# Side-chain replacements in a nanobody directed at a HalOD1 domain protein

The target was the HalOD1 output domain-containing protein of Halegenticoccus soli.

Target sequence: MTTEETPRESDPSRYRLRPFELPSEGVYFAVAAAKNCSPLELQPLDVAIDPDALDALFRSDRGAEALRLTFRYCGREVVVSPDEIRVCDRRAAEPEPVDD

Starting nanobody, numbered sequentially along the chain: QVQLVESGGGLVQPGGSLRLSCAASGFTLGEYSTGWYRQAPGKQRELVARFGLFGKINYADSVKGRFTISGDNAKNTVYLQMNSLKPEDTAVYYCNAFPLVYGGGTYPVDYWGQGTQVTVSS

Structure prediction before any mutation:
């Protein structure tokens, strides 16, 4: 039984940015993982948000620890944090039984 | 097996130029995001230049206008042309690649070259 590498469990709703990774590229990878496709098949990010502006906003030299940006892209809600990108399915919340 | 082999480092005077090469094997460069990073003594590793998605090229602010990344897919080689070199460019330069295409359920794995020393001194 070999566990030498701790494989990231499948969690398509969360994507941890690497220290050198641009948020705009992380969005492509995170959304592609959630949709089980290639990042190259996605619509350009700039239809939803300016990628250069996104990258500039989250530059780590500014200490933007509390910064969080939410936008819609490829039919998903995307939440960008300094070290993580979350891709939320608008239907991810389980329907609550409203008729107790 | 993925391999990245850097070359072209060396000693150069301020204001000089160097061209680094990164020869790749075991994958097609067009299917990987490739780029250059550097680590100077006493500093953290930082991005220098990277081929991103959709043909976009990303440069660190500190090298814009002086460094140019280019590639030759037929030779599976990525280049970094470094002009107007400054003493603060002194670092070990690393070639890096990770896949642009992956299915859900697998996390991208980075591949690194051995590094090549660039020293800018009078």
């Amino acid at each position: 039984m070999t566990t030498e590498e701790t494989p990231r469990e499948s969690d398509p709703s969360r994507y941890r940015l690497r220290p050198f990774e641009l948020p705009s590229e992380g969005v492509y990878f995170a959304v592609a993982a959630a949709k089980n496709c290639s990042p190259l098949e996605l619509q350009p990010l700039d239809v939803a948000i300016d990628p250069d502006a996104l990258d500039a906003l989250f530059r780590s030299d500014r200490g933007a620890e509390a910064l969080r940006l939410t936008f819609r892209y490829c039919g998903r809600e995307v939440v960008v944090s300094p070290d993580e990108i979350r891709v939320c399915d608008r239907r991810a919340a389980e329907p609550e039984p409203v008729d107790d | 097996q993925v391999q990245l082999v850097e070359s072209g480092g060396g000693l150069v005077q301020p204001g000089g130029s160097l061209r680094l090469s990164c020869a790749a094997s075991g994958f097609t460069l067009g299917e990987y995001s490739t780029g250059w990073y550097r680590q100077a003594p006493g500093k953290q590793r930082e991005l220098v230049a990277r081929f991103g998605l959709f043909g976009k090229i990303n440069y660190a602010d500190s090298v814009k206008g002086r460094f140019t990344i280019s590639g030759d897919n037929a030779k599976n080689t990525v280049y970094l042309q470094m002009n107007s070199l400054k003493p603060e460019d002194t670092a070990v330069y690393y070639c890096n690649a990770f896949p642009l295409v992956y299915g859900g359920g697998t996390y991208p794995v980075d591949y690194w070259g051995q590094g090549t020393q660039v020293t800018v001194s009078s």

All structures and changes in binding were predicted by computation, and none was measured in the laboratory.

## CDR3 beside target F29

The first design made the replacement P99N in the starting nanobody, which served as the baseline. P99 had only grazed target F29. The replacement was predicted to be neutral for binding and was not kept. N99 brushed target F29 and P39, while the pose shifted, costing binder L53 and Y102 their packing and bringing like charges together. Neither residue at 99 appeared to contribute much directly.

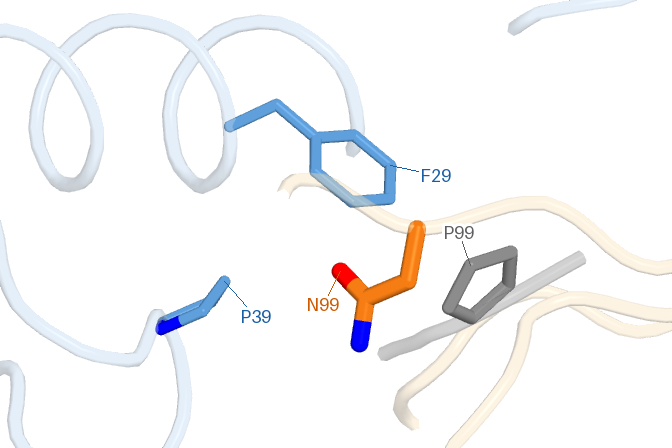
P99N near target F29 and P39, with the old side chain gray, the new one orange and target residues blue. In every panel, a dashed line is a polar contact in that particular model; the discussion ignores those that don't recur across predictions.

F98W enlarged a side chain that rested on target F29. The model gave no change in binding, and the baseline stood. W98 reached target R18 and E21 as well as F29, but the extra contact brought no evident benefit.

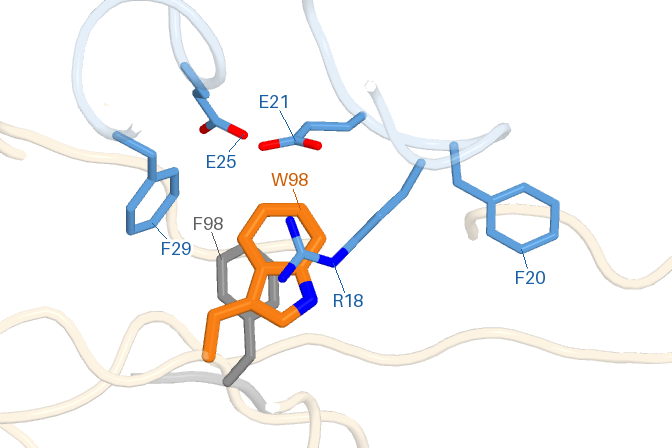
F98W with target R18, F20, E21, E25 and F29.

## CDR2 and CDR3 around target Y28 and F29

L53Q/F54L/Y107F altered two residues lying against target Y28, with F54 also on L40, and a tyrosine against target R8. The predicted outcome for binding was a decline, and the design was dropped. No reliable pose emerged. A weaker hydrophobic cover over target Y28 was a plausible cause, though the replacements could not be separated.

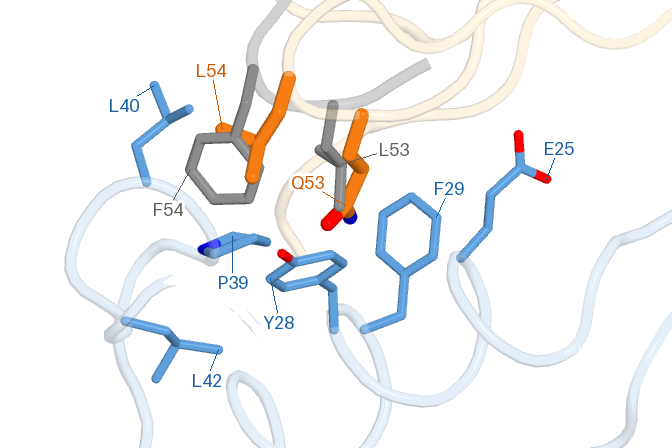
L53Q/F54L with target E25, Y28, F29, P39, L40 and L42.

In F54I/L100F/G105S, F54 had covered target Y28 and L40, L100 had lightly met target F29, S38 and P39, and G105 had lacked a steady partner. This variant was expected to associate less readily than the baseline and was discarded. The model could not place it with confidence, so no contacts were available to explain the loss.

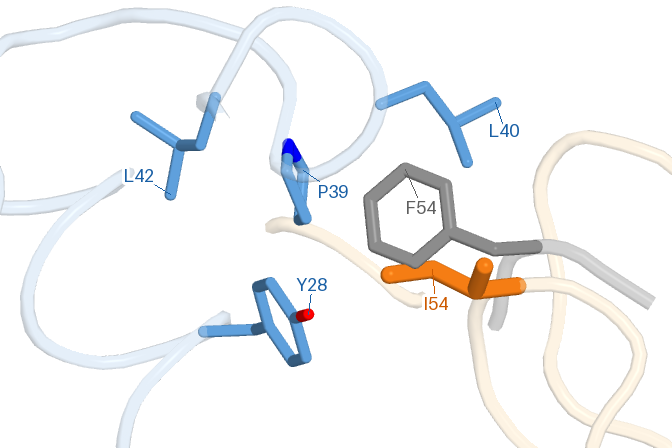
F54I with target Y28, P39, L40 and L42.

G52L/F98V/T106G replaced a glycine grazing target E25, the phenylalanine on target F29 and a threonine without steady contact. The combination was predicted to be favorable for binding and became the baseline. L52 lay against target L22 and E25, V98 retained F29, and G106 brushed target A33. Binder R45, F54 and L100 gained packing on target F20, P44 and F29, respectively, although F54 left L40. Filling the space at 52 may have helped seat the loops, but no replacement was tested alone.

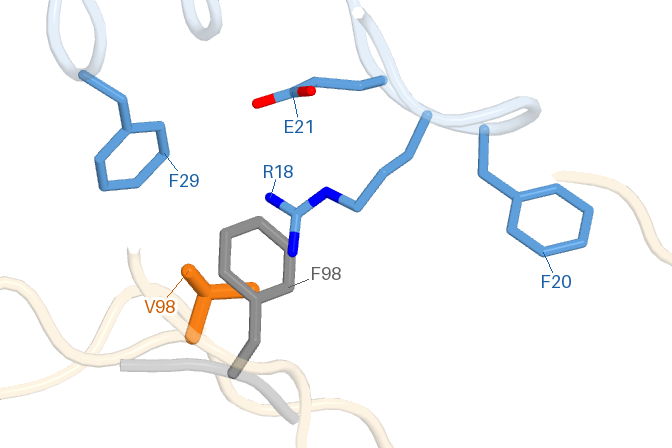
F98V with target R18, F20, E21 and F29.

Y102L removed a ring that by then only skimmed target F29, A32 and P39. The result was a better predicted binder, adopted as the baseline. L102 settled onto F29, while binder V98 and Y107 gained packing on target R18, and Y107 moved its hydrogen bond from the backbone of target R14 to that of R16. The smaller leucine probably fitted this nonpolar surface more closely, letting the rest of CDR3 settle.

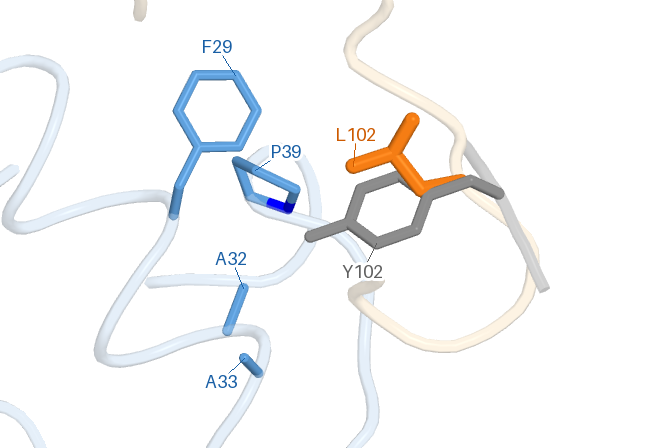
Y102L with target F29, A32, A33 and P39.

## The loops around target N36 to L40

G104S added a small polar side chain where the glycine had been in faint contact with target N36 and C37. The computed outcome for binding was no change, and glycine was retained. S104 had no steady partner, suggesting a position at the margin of the interface.

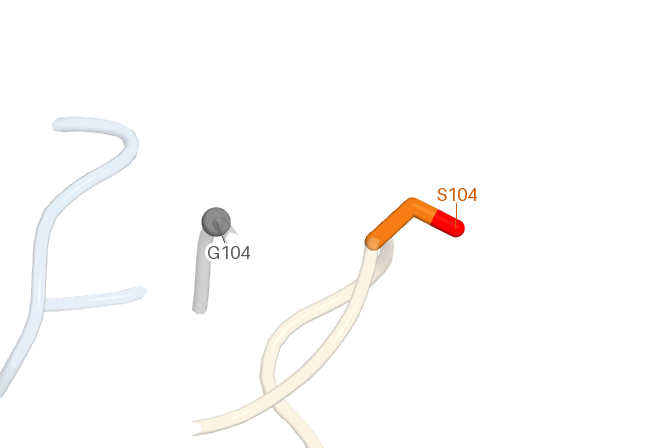
G104S, with the old binder laid onto the new pose and no target residue near enough to be drawn.

R50L/L53K/P99S changed an arginine salt-bridged to target E25, a leucine against target Y28 and P39, and the proline grazing target F29. The variant was predicted to associate far less readily than the baseline and was rejected. No dependable pose was found. Removing a charge partner for E25 and placing a charge on a hydrophobic patch could each have been costly.

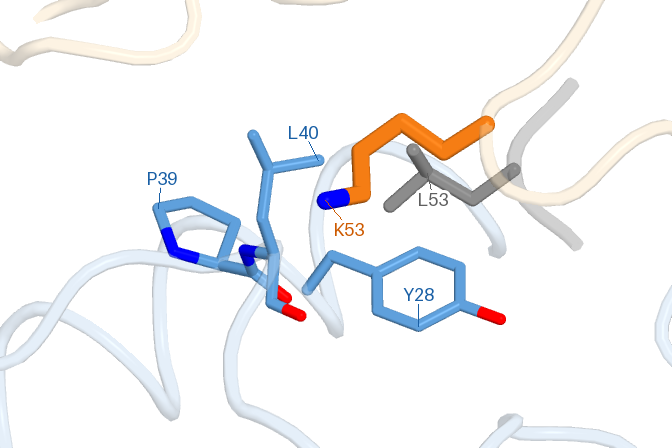
L53K with target Y28, P39 and L40.

L100I exchanged one isomer for another at a residue that contacted target F29 and L40 and hydrogen-bonded through its backbone to target S38. It was predicted to be strongly unfavorable for binding, so leucine stayed. I100 kept only the L40 contact. The loss of both F29 and the backbone bond suggested that this site was sensitive to exact shape, beyond hydrophobicity alone.

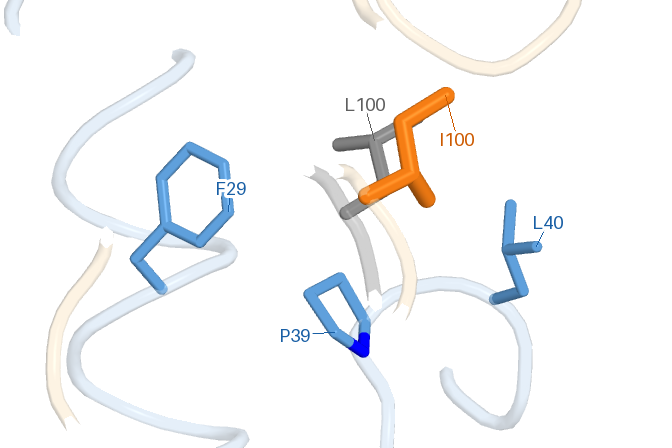
L100I with target F29, P39 and L40.

## CDR2 toward the acidic patch, with neighboring loops

In E31D/K56R/N58V, E31 had made no steady contact, K56 had formed a salt bridge with target D46, and N58 had rested on target L22. The model indicated a better binder, which became the baseline. R56 bridged target D52 and D55, hydrogen-bonded to S24 and lay against P51. D31 stayed unengaged, V58 only brushed target L22 and D52, and binder L53 gained target L40. Arginine's broad charged group can serve several partners at once and was the likeliest contributor, though it was not isolated here.

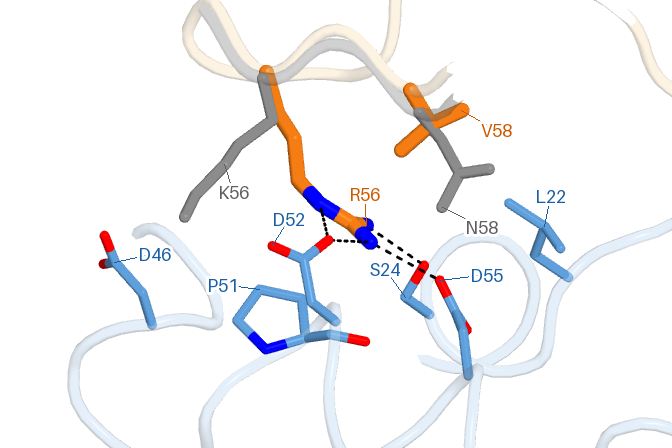
K56R/N58V with target L22, S24, D46, P51, D52 and D55.

P99A/G105M/P108F replaced a proline grazing target F29, a glycine skimming target A32, A33, N36 and C37, and a proline set against target Y15, R18 and F29. The modelled outcome for binding was a decline, and the baseline was kept. A99 and M105 found no steady partners, while F108 lay on target F29, A33 and P39. The pose shifted, and binder R50 lost its salt bridge to target E25. Losing two prolines and a glycine may have reshaped CDR3.

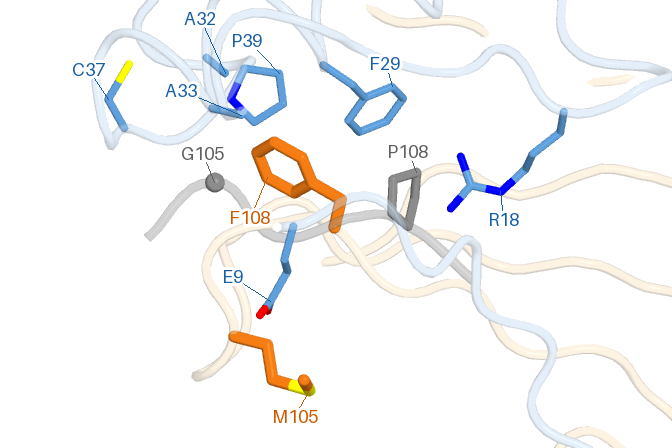
P108F/G105M with target E9, R18, F29, A32, A33, C37 and P39.

R50K/F54V/G104N altered the partner of target E25, the ring on target Y28, Q43 and P44, and the glycine near target N36 and C37. The variant was expected to associate as readily as the baseline and was not adopted. K50 preserved the salt bridge, V54 held only P44, and N104 brushed N36. Either positive side chain apparently suited E25, and the ring at 54 seemed dispensable in this setting.

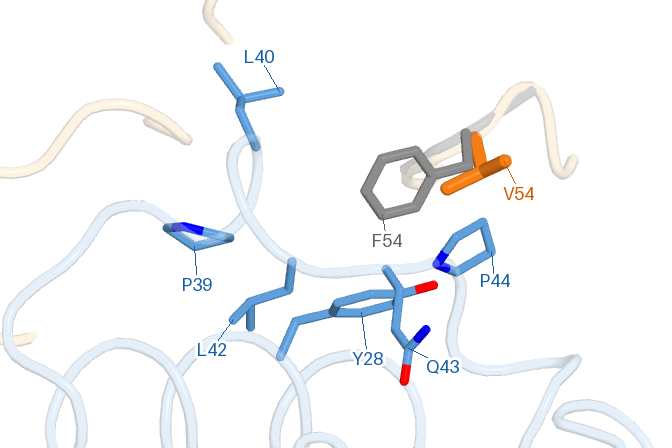
F54V with target Y28, P39, L40, L42, Q43 and P44.

## Binder position 56 and accompanying sites

R56Q neutralized the residue that engaged target S24, P51, D52 and D55. The replacement was predicted to be unfavorable for binding and was not kept. Q56 hydrogen-bonded to target Y28 instead, and binder V58 gained packing on target L22. Since this replacement stood alone, it showed that arginine mattered in the model, most likely through its salt bridges.

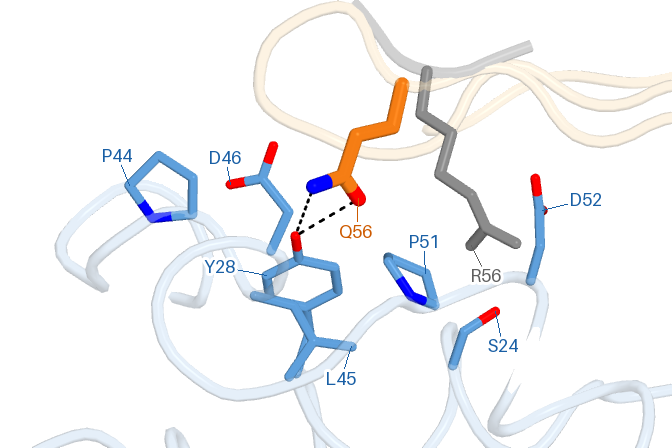
R56Q with target S24, Y28, P44, L45, D46, P51 and D52.

R56F/G105D/Y107F changed the same arginine, the glycine skimming target A32, A33, N36 and C37, and the tyrosine that lay on target Y15 and R18 and bonded to the R16 backbone. The result was a much worse predicted binder, which was discarded. F56 rested on target D46, and neither D105 nor F107 made steady contact. Removing polar anchors from both loops probably compounded the damage.

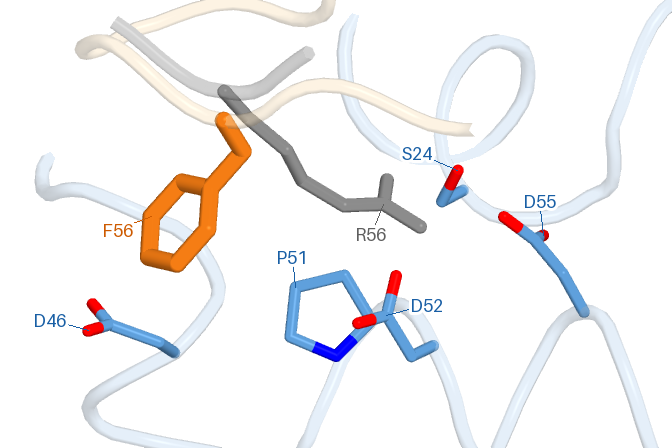
R56F with target S24, D46, P51, D52 and D55.

R56K/L100F/G104F replaced the arginine bridging target D52 and D55, the leucine on target F29, S38 and L40, and the glycine near target N36 and C37. The predicted outcome for binding was a decline, leaving the baseline unchanged. K56 kept target P51 and D52 but missed S24 and D55. F100 kept S38 and L40 but lost F29, and F104 had no steady partner. Either the thinner network at 56 or the poorer fit at 100 could have been responsible.

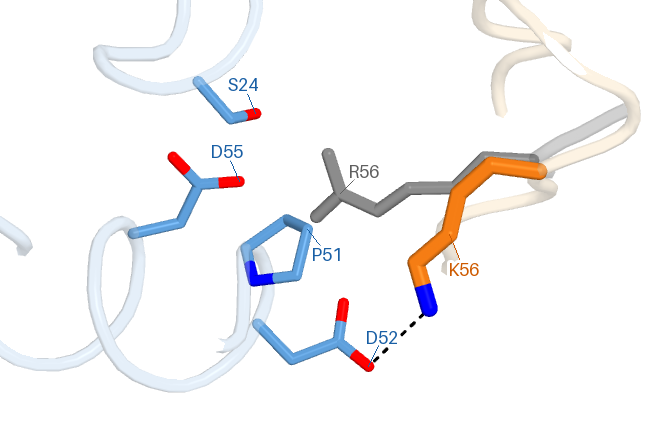
R56K with target S24, P51, D52 and D55.

F54W/R56W/G105W placed tryptophans at the ring on target Y28, Q43 and P44, the arginine at the target aspartates, and the glycine near target A33. The variant was computed to associate less readily than the baseline and was set aside. W54 added target L42 and L45, W56 lay on D46, P51 and D52, and W105 met A33. The broader packing apparently failed to repay the lost salt bridges and binder L102's lost contact with target F29.

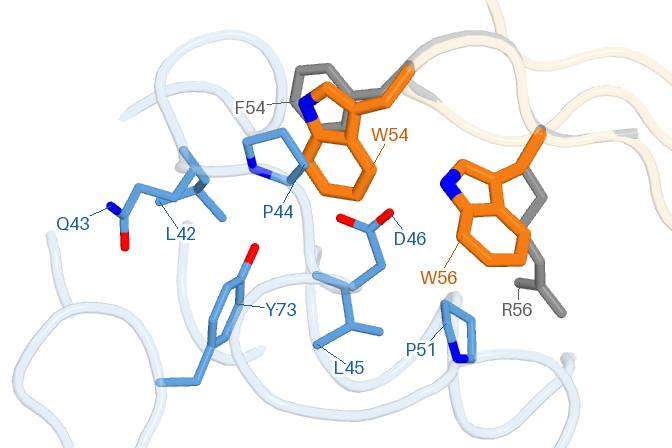
F54W/R56W with target L42, Q43, P44, L45, D46, P51 and Y73.

## Binder position 100 and accompanying sites

In F54V/L100F/G105S, F54 had covered target Y28, Q43 and P44, L100 had engaged target F29, S38 and L40, and G105 had skimmed the region of target A33. The combination was predicted to be unfavorable for binding and was dropped. V54 held only P44, F100 held only L40, and S105 brushed target E9, while binder L53 lost target P39 and L40. Because F54V had been tolerated in another combination, L100F or G105S was the more likely cause.

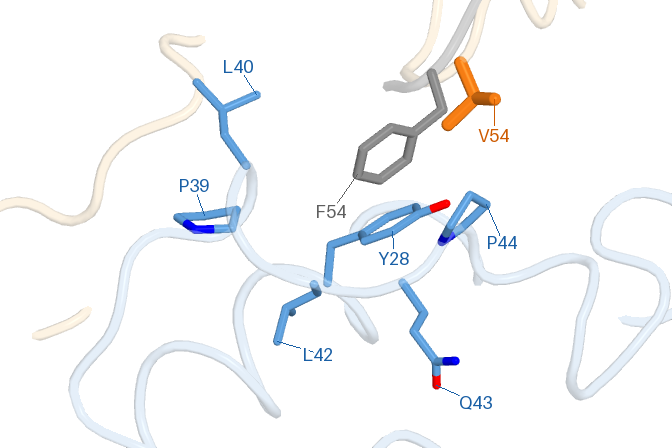
F54V with target Y28, P39, L40, L42, Q43 and P44.

R50K/L100V/V101I changed the partner of target E25, the leucine on target F29, S38 and L40, and a valine grazing S38 and L40. The model gave no change in binding, and the baseline remained. K50 kept the salt bridge but approached the like charge of target R18. V100 retained F29 and the S38 backbone bond, while I101 took up L40 and also bonded to S38. The pair may have shared the role of L100, which would explain why valine was tolerated although the similarly branched isoleucine was not.

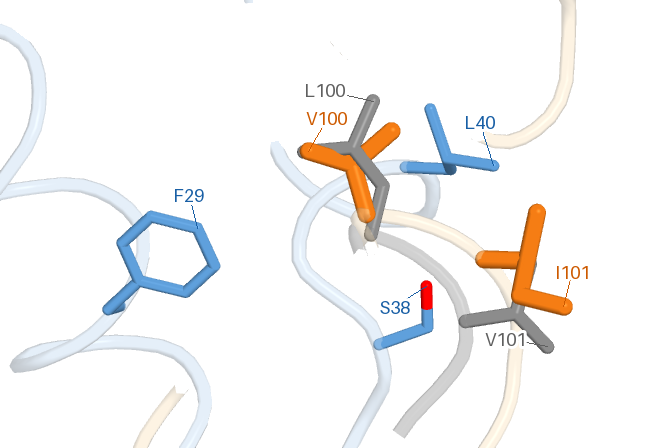
L100V/V101I with target F29, S38 and L40.

## What the target asks of a binder

The best design carried E31D/G52L/K56R/N58V/F98V/Y102L/T106G. It was predicted to bind far better than the starting nanobody, with a confidently modelled interface.

Final sequence: QVQLVESGGGLVQPGGSLRLSCAASGFTLGDYSTGWYRQAPGKQRELVARFLLFGRIVYADSVKGRFTISGDNAKNTVYLQMNSLKPEDTAVYYCNAVPLVLGGGGYPVDYWGQGTQVTVSS

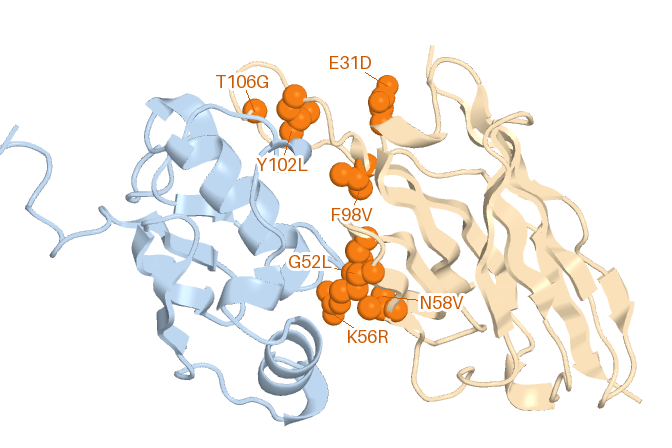
The whole final complex, with the target pale blue, the binder pale orange and side chains differing from the start as orange spheres.

The predictions favored a closely fitted hydrophobic center. Aliphatic side chains at binder 98, 100 and 102 gathered around target F29, with leucine preferred to tyrosine at 102 and to isoleucine at 100, where backbone bonding to target S38 also appeared valuable. Binder L53 and F54 covered target Y28 and the stretch from P39 to P44, although valine could be tolerated at 54. Framework Y37, R45 and W112 enclosed target F20, and L47 met target L22.

Around this center, the predictions favored complementary polar groups: arginine at binder 56 for target D52 and D55, and arginine or lysine at 50 for target E25, with L52 alongside. Binder Y107, P108 and D110 engaged target Y15 to R18 through packing, a hydrogen bond and a salt bridge.

The predictions argued most directly against R56Q and L100I. Designs with other departures from R56, a polar residue at 53, phenylalanine at 100 or 107, or any replacement of G105 also fared worse, though only in combinations that left individual blame uncertain. Added bulk brought no predicted gain at 98, and added contacts did not rescue designs that had given up the salt bridges.